User: A histidine sits on one of the target's helices, just past the strand that this 67-residue minibinder pairs with. The target is a Paracoccus cAMP-binding domain, of the kind found in CRP or the regulatory subunits of cAMP-dependent protein kinases.

Target: MPEALFIVLEGWIKLYRMAPSRVEAVVTTLSDGQSFGEAAALCGQPYLMSAGAISPSRLLRLDAGHVRRLLHSEPVLAASMLAPAFVHLEQLVTHIEELKARTSVERVTEFLLSLAAECEGECSIALPYSKGLIAGQLGMKPETLSRAFARLREHGVQADATVVRIEDMDRLRDLLAEEVA

Starting binder: RRLSPRDEEELFARLREAIKRNGGFSLVDVDPGADLLDDDDDSFVAVSPDPDEVARALVEYLRSARR

Model: That histidine is target H66. All structures here are computed, and each mutation's effect is inferred from a prediction rather than measured.

User: Mutations are always in the binder. R21 forms a salt bridge with target E74, and D35 grazes target Y16, S50 and A51. Before I put R21K with D35E on the order sheet, does it hurt binding?

Model: No, it is predicted to be essentially neutral. K21 loses the bridge, while E35 hydrogen-bonds to target Y16 but nears the like charge of target E24. Gains and losses may cancel. The start remains the running best.

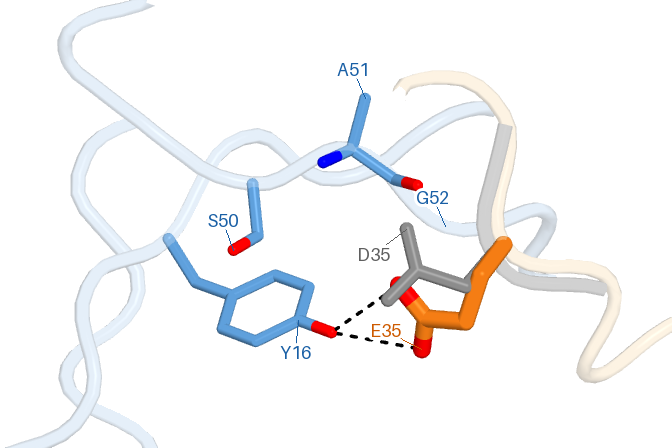
D35E beside target Y16, S50 and A51, with the old side chain gray, the new one orange and target residues blue. In every panel, a dashed line is a polar contact in that particular model; the text counts only contacts that most of the models share.

User: A18, in the first helix, hardly reaches target L70 and L77, and loop residue D39 rests on target M1. Is A18F with D39P a gain-of-affinity mutant?

Model: Yes, predicted affinity improves greatly, and this becomes the running best. F18 lies against target H66, R69 and L70, and binder F25 gains target H66 and V67. P39 makes no steady contact, and R21's bridge goes. The ring probably fills space that alanine leaves empty, though proline may contribute by stiffening its loop.

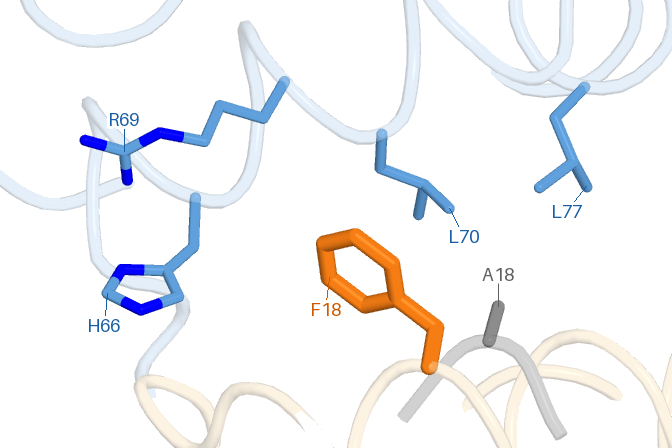
A18F with target H66, R69, L70 and L77.

User: R14 bridges to target E74, L15 touches target L77, and D29 bridges to target R58. Do R14E, L15F and D29L together weaken or strengthen binding?

Model: They weaken it, by prediction. E14 and F15 both meet target L77, and L29 leans on target R58, but the salt bridges are gone. Losing that charge pairing is a plausible cause, although binder F25 also loses target V67 and L70.

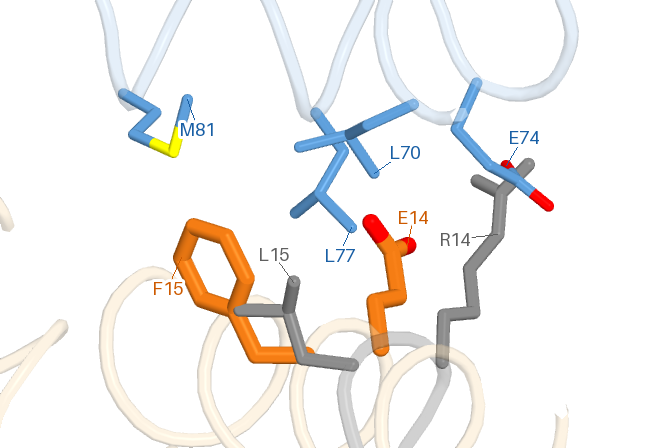
L15F and R14E with target L70, E74, L77 and M81.

User: The backbone of strand residue S26 bonds to target R61, and that of loop residue G33 to target A53. Would you expect S26W with G33M to help engagement?

Model: No, it should hinder it. W26 keeps the backbone bond and adds nothing, while M33 loses its hold on target A53. The loop may need glycine's flexibility to make that bond.

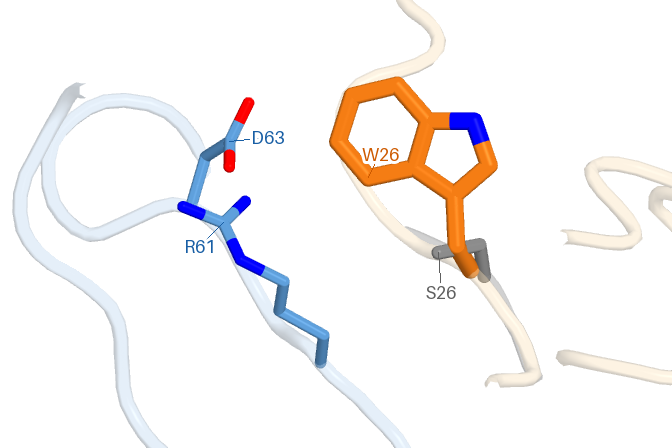
S26W near target R61 and D63.

User: L36 nestles against target I13, F36 and A51, with a backbone bond to A51. Binder L62 touches target M81. Is the binder improved by L36E and L62F?

Model: It appears not; predicted binding worsens. F62 reaches target L77, S80 and M81. E36 hydrogen-bonds to target S50 but leaves the hydrophobic patch, and binder L37 takes over the bond to A51. A carboxylate probably suits that greasy spot poorly.

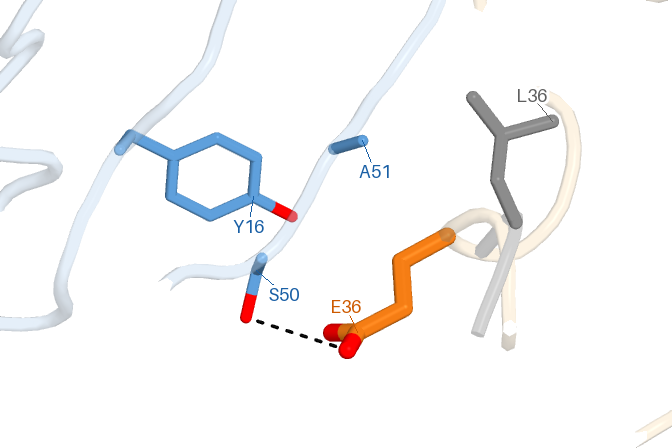
L36E with target Y16, S50 and A51, the old binder laid onto the new pose.

User: F25 contacts target L62, H66, V67 and L70. V30 bonds to the backbone of target S57 and touches S57 and L59. Would F25E with V30K hurt binding?

Model: Yes, modelled binding suffers. E25 keeps target L62 and H66, hydrogen-bonding to the histidine, but gives up V67 and L70. K30 retains only its backbone bond. Both charges replace nonpolar contacts, which likely explains the drop.

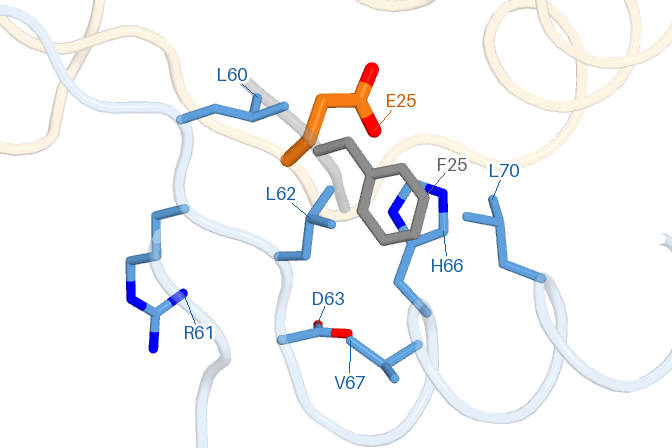
F25E among target L62, H66, V67 and L70.

User: V28 pairs with the backbone of target L59 and touches L59 and R61, while L36 sits in its hydrophobic patch. Do V28F and L36V raise affinity?

Model: No, they reduce predicted affinity. F28 keeps the backbone bond and target R61 but loses side-chain contact with L59. V36 loses target I13 yet gains F6, G52 and L59. The contacts don't clearly explain this result.

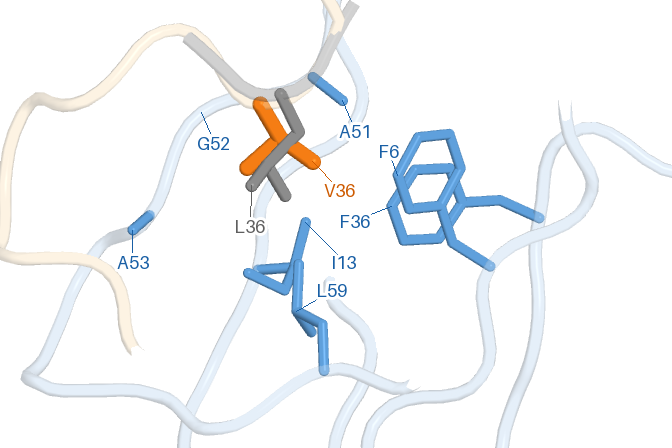
L36V with target F6, I13, F36, A51 and L59.

User: L15 touches target L77, F25 spans target L62, H66, V67 and L70, and binder L62 meets target M81. Which way do L15I, F25L and L62I move binding?

Model: They are predicted to weaken it. I15 keeps target L77 and I62 shifts to target S80, but L25 holds only target L62. Leucine seems too small to cover the helix as phenylalanine does.

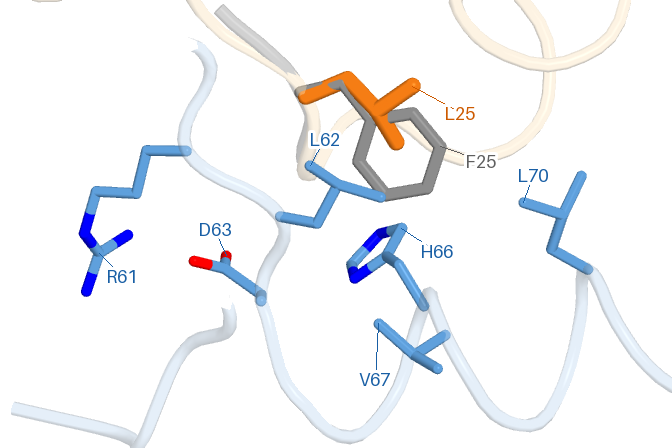
F25L with target L62, H66, V67 and L70.

User: In the binder's second helix, V54 skims target L60, L62 touches target M81, and A65 meets target P84. Should V54M, L62I and A65V help engagement?

Model: No, modelled engagement seems unaffected, so the running best stays. M54 settles against target L60, I62 against V76 and L77, and V65 against S80 and P84. However, binder L11 and L15 lose target L77, so the helices may simply be trading contacts.

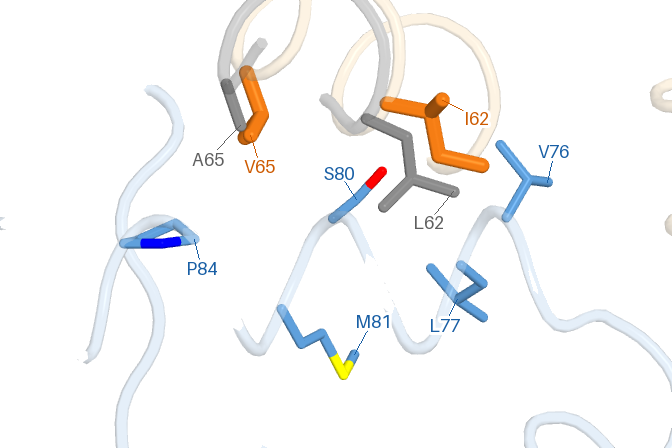
L62I and A65V with target V76, L77, S80, M81 and P84.

User: On the strand, L27 lies against target L60, and D29 bridges to target R58. Is the binder improved by L27Y and D29L?

Model: Apparently not; predicted binding worsens. Y27 adds target L9, but L29 touches R58 without pairing its charge, and binder V28 and V30 lose target L59. Both mutants carrying D29L fare worse, which suggests the bridge matters, though neither isolates it.

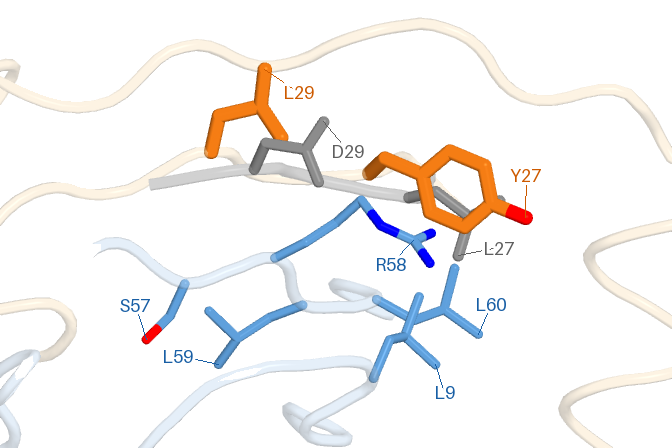
L27Y and D29L with target L9, R58, L59 and L60.

User: Loop residue F44 touches target F6 and R61, and binder L62 touches target M81. Before I order F44M with L62F, does it hurt binding?

Model: No, the prediction is essentially neutral, and neither mutation is kept. M44 retains target F6, and F62 contacts target S80 and M81. Phenylalanine seems tolerated at 62, pointing to L36E as the likelier problem in the earlier pairing.

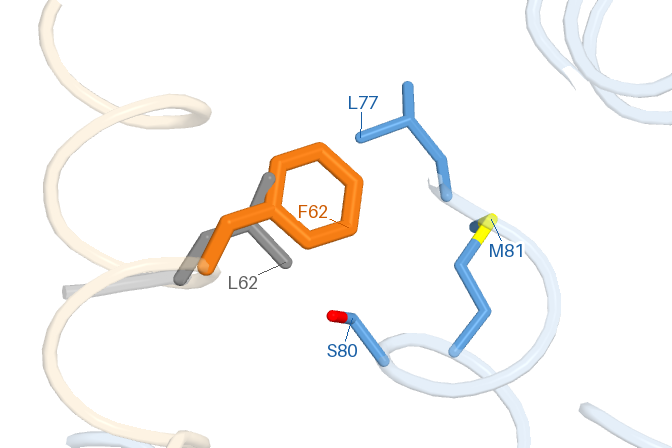
L62F with target L77, S80 and M81.

User: G24 bonds to the backbone of target D63. L37 contacts target F6, F36, Y47, S50 and A51, and F44 contacts target F6 and R61. Is G24K, L37M and F44E a gain-of-affinity combination?

Model: No, computed affinity falls. K24 keeps its bond and rests against target D63 and H66. M37 keeps everything but target F6, while E44 has no lasting contact. Uncovering F6 may be costly, but replacing the glycine could also strain its loop.

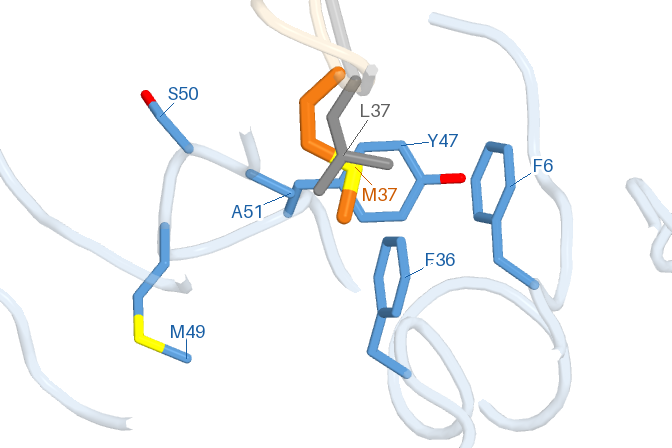
L37M with target F6, F36, Y47, S50 and A51.

User: R14 bridges to target E74, and V28 touches target L59 and R61. Do R14K and V28L weaken or strengthen binding?

Model: Neither; predicted binding is steady, and the running best stands. K14 preserves the bridge. L28 keeps its backbone bond to L59 and touches target F6 and R61. Conserving charge and aliphatic character seems sufficient here.

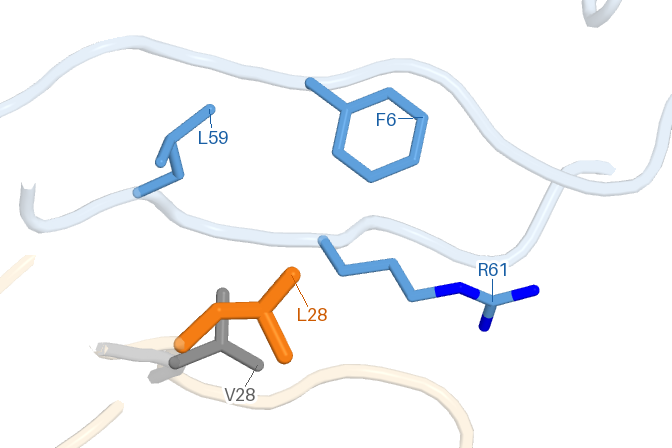
V28L with target F6, L59 and R61.

User: N22 makes a backbone hydrogen bond with target H66, F25 covers target L62 and the helix beyond, and A34 bonds to the backbone of target A53. Would you expect N22G, F25W and A34I to help?

Model: No, they should hinder engagement severely. G22 keeps its bond, but W25 contacts target L62 and M81, abandoning H66, V67 and L70. Binder I34 and G33 both lose their bonds to target A53. Tryptophan may be too bulky, and the loosened loop probably adds to the damage.

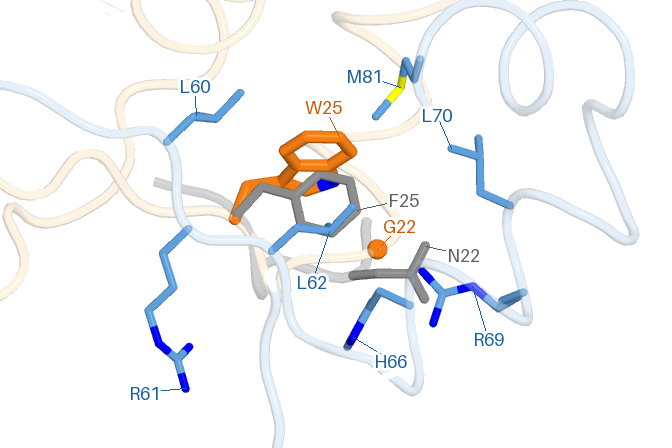
F25W and N22G with target L62, H66, R69, L70 and M81.

User: L11 touches target L77, G23 brushes target H66, and L37 sits against target F6, F36, Y47, S50 and A51. Is the binder improved by L11M, G23A and L37A?

Model: It appears not; predicted binding is far worse. M11 keeps L77 and adds target V76, and A23 still only brushes H66. A37 scarcely reaches even A51. Vacating that aromatic patch is the likeliest cause, though G23A may also disturb the turn.

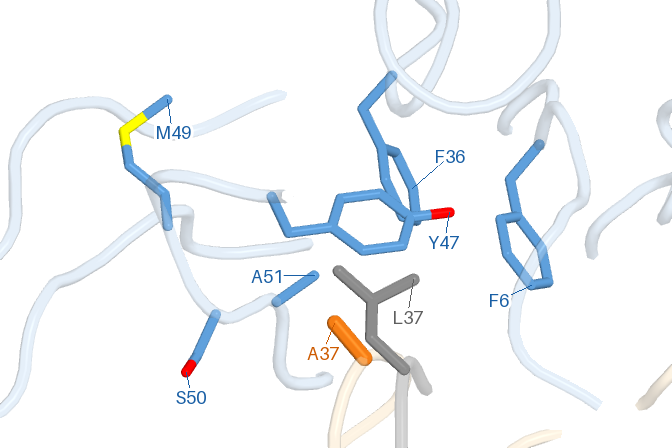
L37A with target F6, F36, Y47, S50 and A51.

User: L37 occupies that same patch. In the second helix, Y61 contacts target I7, G33 and P84, and A65 touches P84. Do L37Q, Y61W and A65Q hurt binding?

Model: No, they are predicted to help, making this mutant the running best. Q37 stays against target F36, Y47 and A51 and hydrogen-bonds to A51's backbone, while binder L36 picks up target F6. W61 adds target M81, and both W61 and Q65 hydrogen-bond to the backbone of target G33. Adding polar bonds while retaining packing probably explains the gain, though no single mutation can claim it.

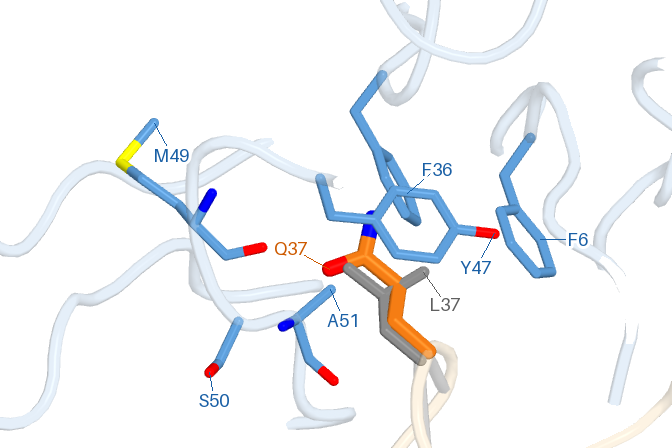
L37Q with target F6, F36, Y47, S50 and A51.

User: Which design comes out best overall?

Model: That last mutant, which carries A18F, L37Q, D39P, Y61W and A65Q. It is predicted to bind far better than the start, with a confidently modelled interface.

Final binder: RRLSPRDEEELFARLREFIKRNGGFSLVDVDPGADLQDPDDDSFVAVSPDPDEVARALVEWLRSQRR

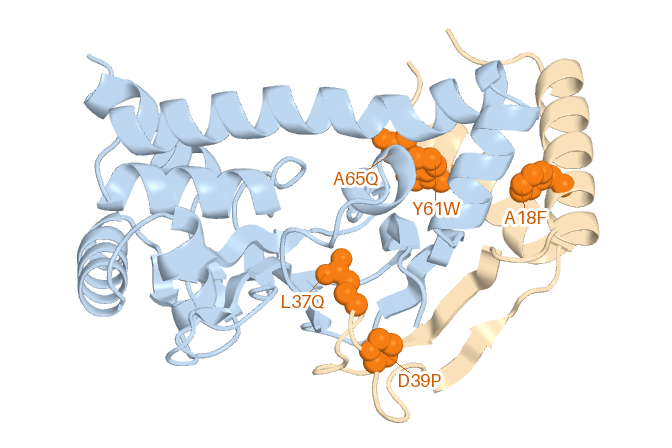
The final complex, target pale blue and binder pale orange, with side chains that differ from the start as orange spheres.

User: So what does this target want from a binder?

Model: The predictions favor a strand at binder positions 24 to 30, paired with target S57 to D63, with D29 opposite target R58. Around target H66 and L70 they favor phenylalanine at binder 18 and 25. They also favor nonpolar residues at 11 and 15 against target L77, and a positive charge at 14 for target E74.

In the binder's loop, they favor G33 and A34 bonding to target A53, leucine at 36, and a side chain at 37 long enough to reach target F36 and Y47, whether leucine or glutamine. Tryptophan at 61 and glutamine at 65 suit target G33 and P84, while binder 62 appears tolerant of other hydrophobic residues.

Since mutations always come in groups, the cautions are inferences. The predictions disfavor acids at binder 25, 36 or 44, resizing F25, bulk at 33 or 34, alanine at 37, and giving up the salt bridges at 14 and 29.